# Nanobody substitutions against a Thermoprotei NifU family protein

The target is a NifU family protein from Thermoprotei.

Target sequence, possibly a single domain: MKNLRILAEEVAKIYNEKRAPEANLEIINVDETSSSVIVRITGSFCRTCGVDDWIVDYLYELKEKGIDAKLEDYYIDYEKEEAIAKFVVLGTKEND

Starting nanobody, numbered sequentially like the target: EVQLVESGGGLVQAGGSLRLSCVASGITVEDSLLAWYRQPPGNERDWVATIYGRLLLYADSVKGRFTVSRDNAKNTLYLQMNSLEPEDTATYYCWDVDNDIWGQGTLVTVSS

The two are predicted to dock like this:
């Protein structure tokens, strides 16, 4: 998907504006050929109930920007207080 | 002083297999966020795979053909490449994401 990195970075900023410092999201990789985004999320959210919801929140913010996506897989390292997650873009809606 | 050294590249016929190695120093591969990338001739680097803990992530183009593994005793990351195609021709790099360190690369050429 063309320009996926730009969109993923914009959504990461929105995620962080709403959720830092409890959860801080960094884009690790954007693969435009496979339309995938890999992120790292760090913070105290790892010690809360519903840790998965914090990861799914990036998917929510993608959808708010017209990016239809799914969460493909993730891993949480509770000792290091971080998660790595892969999202796959299924389509986009372009708006004026 | 993190260093990554790739090896195992070479010339292979389409349909063949090749195993790449990335020997690390200055980090522990078991505890590190590591990735394989490749750069086809005249093109930008493309993501191939990522490993962190038990998490293994692959680009769609290599799923089912490539496997990442590691040998913690040798502090080495591997990329097993099967069913190679000419489109897999590239210089392959390992990357330490946190330190932003790349290896020198190893060239894989797949002939038809």
């Amino acid at each position: 998907m063309k320009n996926l990195r730009i969109l993923a970075e914009e959504v990461a900023k929105i995620y962080n504006e709403k959720r830092a410092p409890e959860a801080n999201l960094e884009i690790i990789n954007v693969d435009e050929t496979s339309s995938s985004v890999i992120v790292r999320i760090t913070g105290s959210f790892c010690r809360t109930c519903g840790v998965d919801d914090w990861i799914v929140d990036y998917l929510y913010e993608l959808k708010e920007k017209g990016i239809d996506a799914k969460l493909e897989d993730y891993y949480i390292d509770y000792e290091k207080e971080e998660a790595i997650a892969k999202f796959v873009v299924l389509g986009t809606k372009e708006n004026d | 002083e993190v260093q990554l050294v790739e090896s195992g590249g070479g010339l292979v016929q389409a349909g063949g297999s090749l195993r790449l190695s990335c020997v690390a120093s200055g980090i522990t591969v078991e505890d590190s966020l590591l990735a394989w990338y490749r750069q086809p001739p005249g093109n930008e680097r493309d993501w191939v795979a990522t490993i962190y803990g038990r998490l293994l992530l692959y680009a769609d183009s290599v799923k089912g053909r490539f496997t990442v593994s590691r040998d913690n005793a040798k502090n080495t990351l591997y990329l097993q490449m099967n069913s190679l195609e000419p489109e897999d021709t590239a210089t392959y790099y390992c990357w330490d994401v946190d330190n932003d360190i790349w290896g020198q690369g190893t060239l894989v050429t797949v002939s038809s």

All structures and outcomes here come from computation, and no affinity has been measured.

## Tyr58 to Lys

The first candidate changes Tyr58 in the nanobody's CDR2 to Lys. Tyr58 makes a backbone hydrogen bond to target Lys86. The candidate is predicted to bind more weakly than the starting design, which remains the running best. No reliable binding geometry emerges. A backbone bond does not itself require tyrosine, so the contacts leave the loss unexplained, although a positive charge near Lys86 could be unfavorable.

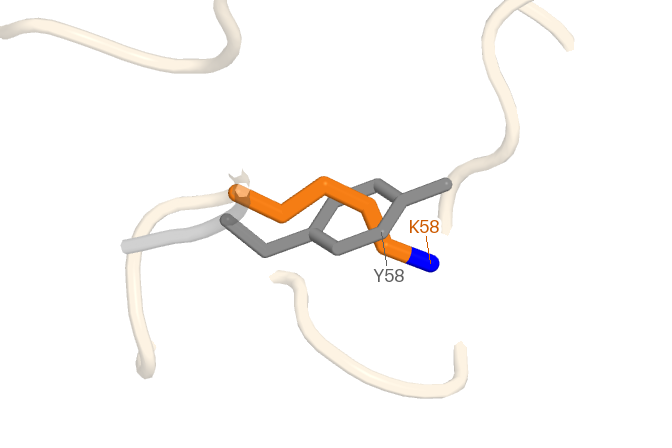
Tyr58 to Lys, with the old side chain gray and the new one orange; target residues, blue in the close-ups, are too distant to be drawn here. Dashes in these pictures mark polar contacts in a single prediction; the text goes by what most predictions agree on, which may be fewer bonds.

## Asp98 to Tyr

Asp98 in CDR3, which forms a salt bridge with target Arg40, becomes Tyr. The substitution is predicted to be harmful and is dropped. The resulting complex is uncertain, but a bulky neutral ring cannot supply the negative charge that pairs with arginine, which may account for the decline.

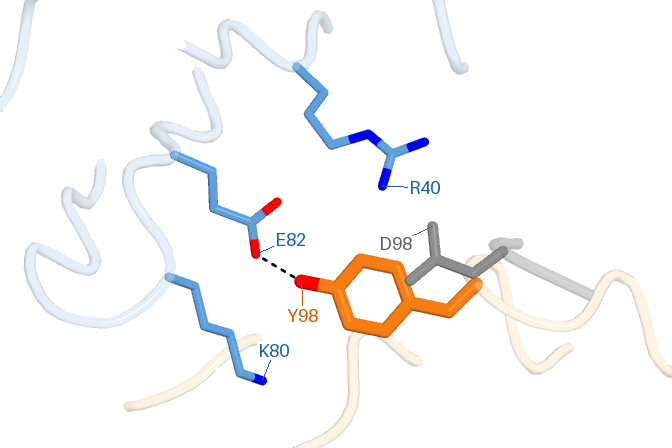
Asp98 to Tyr, with target Arg40, Lys80 and Glu82.

## Leu33 to Ile

In CDR1, Leu33 rests against target Ile28, and this candidate replaces it with Ile. Predicted affinity is lower than for the running best, and the nanobody cannot be placed with confidence. The isomers are similar in size and hydrophobicity, so shape is the likely issue: isoleucine branches closer to the backbone.

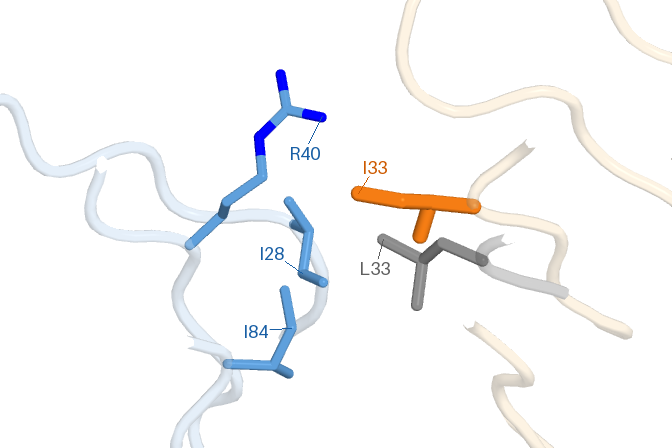
Leu33 to Ile, with target Ile28, Arg40 and Ile84.

## Tyr52 to Phe

Changing CDR2 Tyr52 to Phe removes a hydroxyl group. The tyrosine lies against target Tyr75, Glu82 and Ile84 and hydrogen-bonds to Glu82. The substitution is predicted to be damaging, so the starting design stands. No dependable complex is obtained. Since the ring is preserved, the result suggests that the hydroxyl and its bond to Glu82 matter.

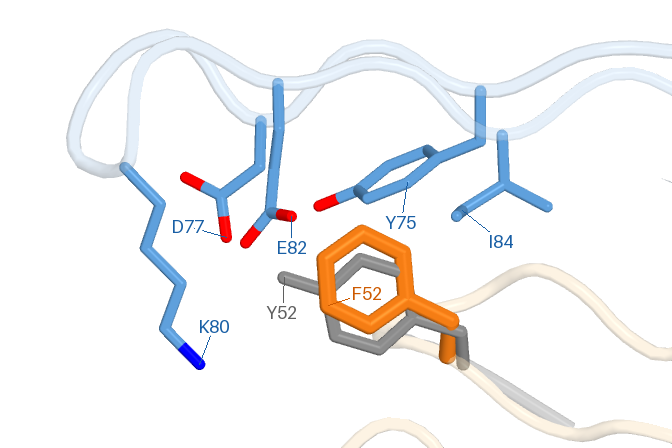
Tyr52 to Phe, with target Tyr75, Asp77, Lys80, Glu82 and Ile84.

## Gly53 to Phe

The neighboring CDR2 residue, Gly53, only grazes target Tyr75. With Phe in its place, the candidate is predicted to bind much more tightly and becomes the running best.

The new ring sits against Tyr75, probably covering surface that glycine leaves exposed. Elsewhere, nanobody Tyr52 gains a hydrogen bond to target Asp77, and framework Asp60 gains a backbone hydrogen bond to target Ser34. Nanobody Leu33 loses its packing against Ile28.

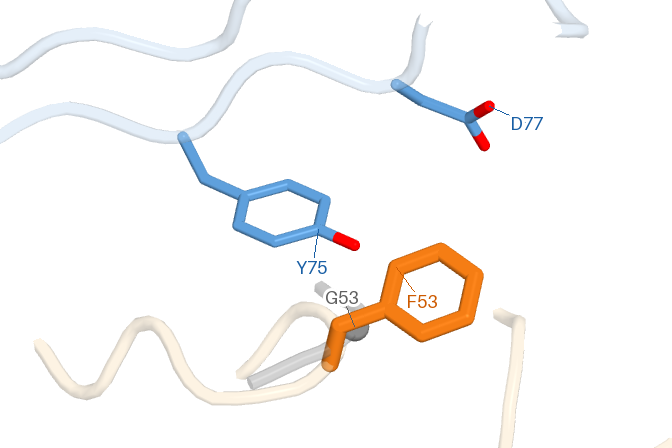
Gly53 to Phe, with target Tyr75 and Asp77.

## Asp98 to Glu

On the Phe53 background, CDR3 Asp98, still paired with target Arg40, is lengthened to Glu. Predicted affinity is far lower, and the substitution is discarded. The model offers no trustworthy arrangement of the chains. Because the charge is unchanged, the extra methylene may put the carboxylate in a poor position for Arg40.

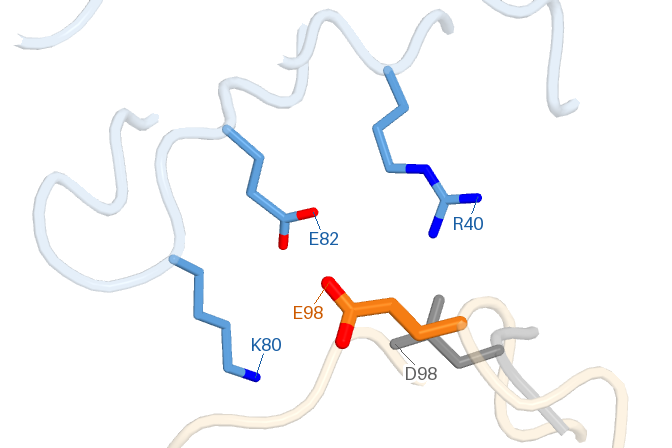
Asp98 to Glu, with target Arg40, Lys80 and Glu82.

## Leu57 to Val

Leu57 in CDR2 contacts target Ile38 and Lys86, and here it becomes Val. This is predicted to be very damaging relative to the running best. The binding mode is unresolved. Valine is shorter and may fail to reach Ile38 and the hydrocarbon portion of Lys86.

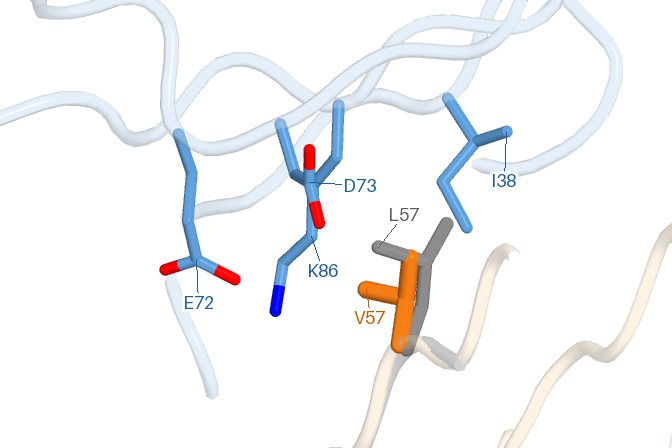
Leu57 to Val, overlaid on the earlier design's pose, with target Ile38, Glu72, Asp73 and Lys86.

## Leu33 to Phe

In the running best, CDR1 Leu33 leans on target Ile84. Replacing it with Phe gives a candidate that is predicted to bind much more weakly and is not retained.

The ring touches target Ile28, Arg40 and Ile84, while framework Trp47 loses contact with target Lys86. The broader local contact does not explain the decline, though the larger residue may shift how the nanobody sits.

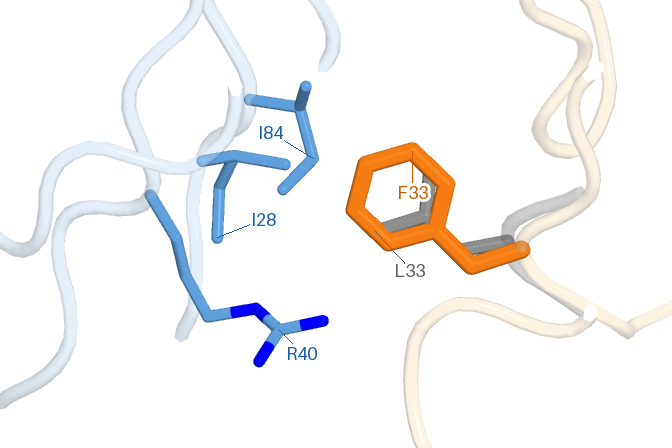
Leu33 to Phe, with target Ile28, Arg40 and Ile84.

## Val97 to Gly

Val97 in CDR3 makes only marginal contact with target Ile28 and Arg40. Its substitution with Gly is predicted to be highly advantageous, and the running best now carries Phe53 and Gly97.

Gly97 forms a backbone hydrogen bond to Arg40. Removing the branched side chain plausibly gives the loop the room or flexibility to approach the arginine. Framework Tyr37 now packs against target Asn29, and nanobody Phe53 reaches target Asp77, while Tyr52 gives up its hydrogen bond to Asp77.

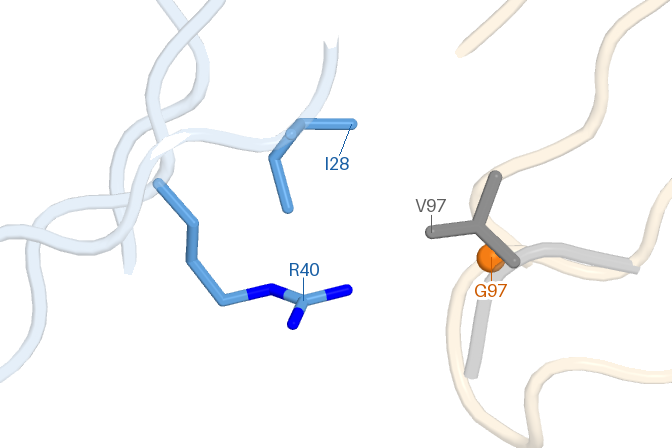
Val97 to Gly, with target Ile28 and Arg40.

## Trp95 to Arg

This candidate places Arg at CDR3 position 95, where Trp lies against target Ile28. The change is predicted to be severely harmful and is left out. No credible complex results. A flexible, charged side chain is probably a poor replacement for a broad indole ring beside a hydrophobic residue.

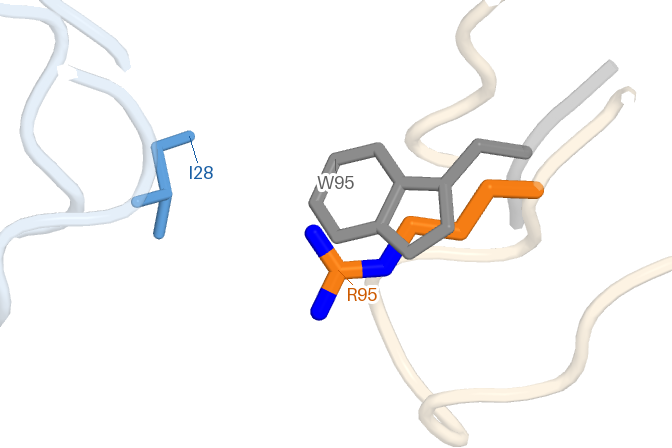
Trp95 to Arg, with target Ile28.

## Leu57 to Phe

CDR2 Leu57, still in contact with target Ile38 and Lys86, is changed to Phe. Predicted affinity is higher, and Phe57 joins Phe53 and Gly97 in the running best.

The ring keeps leucine's partners and extends to target Asp73. Nearby, nanobody Arg54 gains a salt bridge with Asp73 and a hydrogen bond to the backbone of target Tyr74. In exchange, the nanobody loses the packing of Tyr37 against Asn29, the packing of Trp47 against Lys86, and the backbone bond from Tyr58 to Lys86. Together with the valine result, this suggests that position 57 benefits from a hydrophobic side chain with more reach.

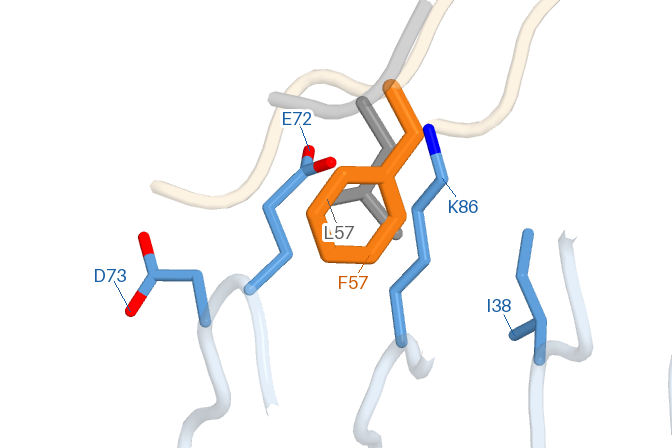
Leu57 to Phe, with target Ile38, Glu72, Asp73 and Lys86.

## Leu33 to Phe with Gly97 and Phe57 present

CDR1 Leu33 now touches both Ile28 and Ile84 of the target, and Phe is substituted in this setting. The candidate is predicted to bind far more weakly than the running best and is set aside. This time its placement is unreliable. Taken with the earlier Ile and Phe candidates, the result points to a site that suits the particular shape of leucine.

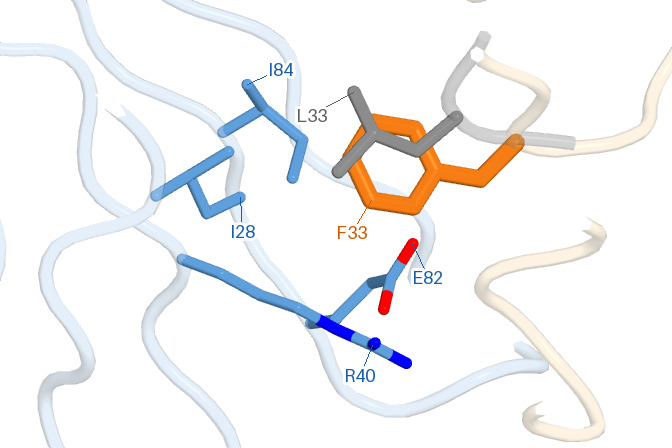
Leu33 to Phe, with target Ile28, Arg40, Glu82 and Ile84.

## Phe53 to Gln

Phe53 in CDR2, which lies against target Tyr75 and Asp77, becomes Gln. The substitution is predicted to be tolerated, with essentially no change, and the running best keeps Phe.

Glutamine maintains the contact with Tyr75 and hydrogen-bonds to Asp77, which may compensate for the missing ring. The earlier gain over glycine therefore seems to reflect a side chain long enough to cover Tyr75, whether aromatic or not.

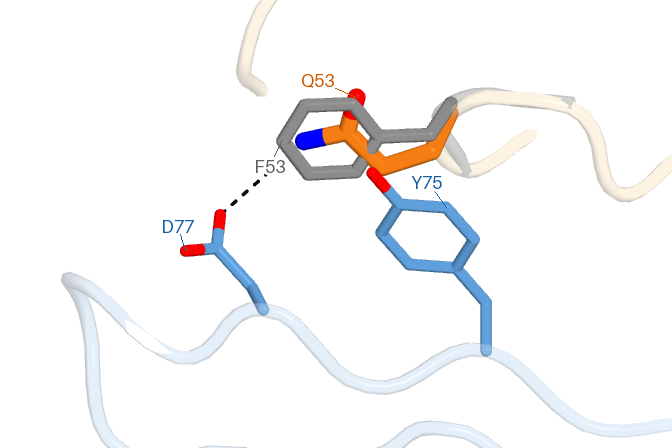
Phe53 to Gln, with target Tyr75 and Asp77.

## Leu55 to Ile

Leu55 in CDR2 nestles among target Asp73, Tyr74, Tyr75 and Ile84. When it is exchanged for Ile, predicted affinity is much lower, so the leucine stays.

Isoleucine still touches Tyr74 and Tyr75 but no longer packs against Asp73 or Ile84. Nanobody Arg54 loses its bonds to Asp73 and Tyr74, and Asp60 loses its backbone bond to Ser34. Branching next to the backbone probably fits this site poorly and displaces neighboring residues.

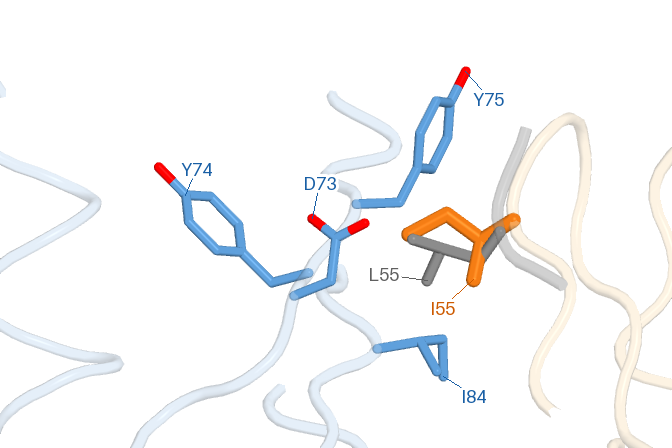
Leu55 to Ile, with target Asp73, Tyr74, Tyr75 and Ile84.

## Tyr52 to Gly

Here Gly replaces CDR2 Tyr52, which contacts target Tyr75, Glu82 and Ile84 and hydrogen-bonds to Glu82. The substitution is predicted to be very harmful and is not carried forward. The model cannot settle on a convincing complex. Glycine lacks the ring as well as the hydroxyl that Phe removed, so lost packing probably compounds the lost hydrogen bond.

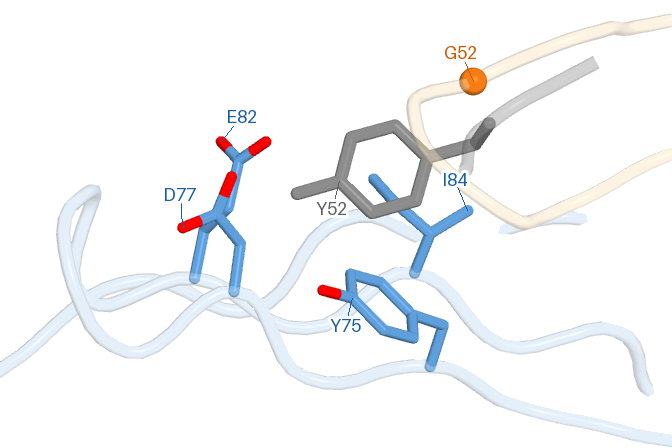
Tyr52 to Gly, with target Tyr75, Asp77, Glu82 and Ile84.

## Arg54 to Ser

CDR2 Arg54 forms a salt bridge with target Asp73, bonds to the Tyr74 backbone and lies along Tyr75. A candidate with Ser here is predicted to bind more weakly, leaving the running best unchanged. Serine merely brushes Tyr75. It is uncharged and apparently too short to replace the arginine's polar interactions.

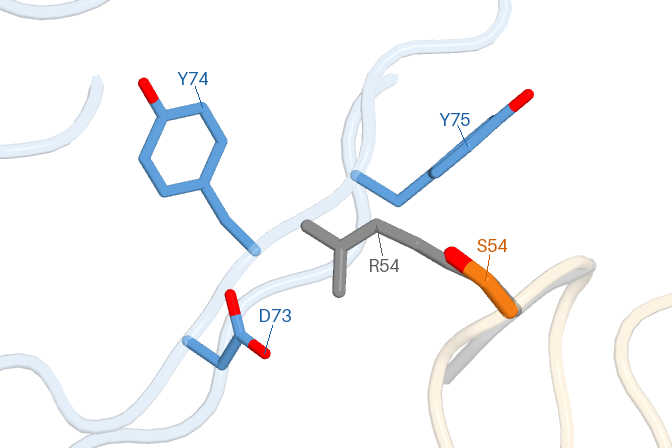
Arg54 to Ser, with target Asp73, Tyr74 and Tyr75.

## Asp98 to Glu with Gly97 and Phe57 present

CDR3 Asp98 now pairs with target Arg40 while sitting close to the like charge of target Glu82. Substituting Glu on this background is predicted to be damaging, and Asp is retained.

Glu98 forms its salt bridge with target Lys80 instead of Arg40 and remains near Glu82. Nanobody Asp60 also loses its backbone bond to Ser34. The switch supports the inference that aspartate has the better length for Arg40.

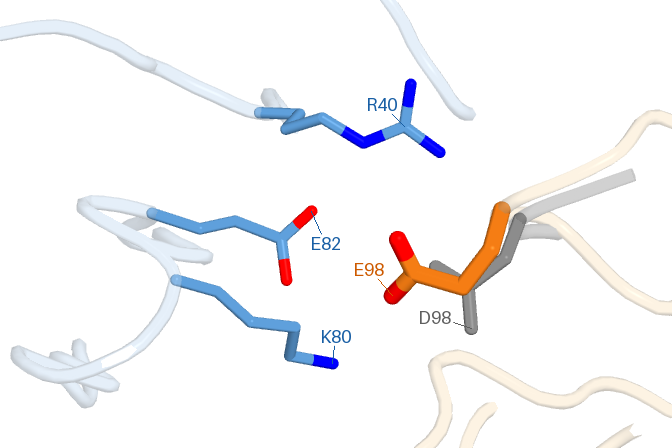
Asp98 to Glu, with target Arg40, Lys80 and Glu82.

## The best design

The best design overall combines Gly53 to Phe, Val97 to Gly and Leu57 to Phe. It is predicted to bind much more tightly than the starting nanobody, and its interface is modelled with confidence.

Final sequence: EVQLVESGGGLVQAGGSLRLSCVASGITVEDSLLAWYRQPPGNERDWVATIYFRLLFYADSVKGRFTVSRDNAKNTLYLQMNSLEPEDTATYYCWDGDNDIWGQGTLVTVSS

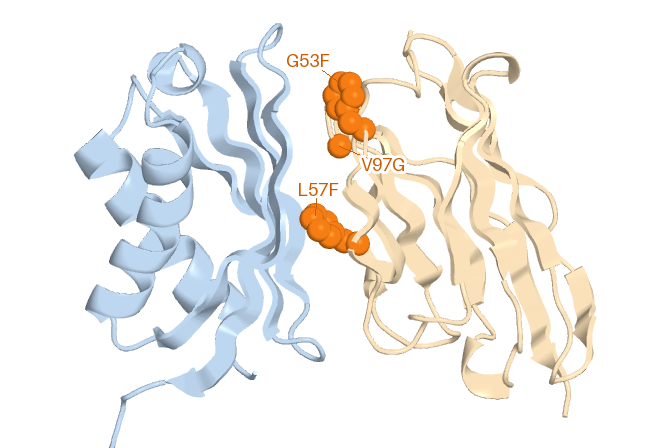
The final complex, with the target pale blue, the nanobody pale orange and side chains that differ from the start shown as orange spheres.

## What the predictions favor

The modelled interface lies mainly on the target's strands, and CDR2 carries much of it. Around target Tyr75, Glu82 and Ile84, the predictions favor Tyr at nanobody position 52 for its ring and hydroxyl, a substantial side chain such as Phe or Gln at 53, and Leu at 55. Arg54 supplies a long, positive partner for target Asp73. Position 57 does best with a large hydrophobic ring against target Ile38 and Lys86.

Beside target Ile28, the predictions favor nanobody Leu33 and Trp95. Target Arg40 is best served by Gly97, which bonds through its backbone, and by the short acidic side chain of Asp98. Nanobody Asp31 and framework Tyr37, Trp47 and Asp60 also contact the target, but their importance is untested.

The predictions disfavor branching near the backbone at positions 33, 55, 57 and 97, a bulky ring at 33, and positive charge at 58 or 95. They also argue against trimming Tyr52 or Arg54 and against enlarging Asp98. Even conservative exchanges, including Leu to Ile, Tyr to Phe and Asp to Glu, lower predicted affinity here, so shape and reach appear to matter alongside chemical class.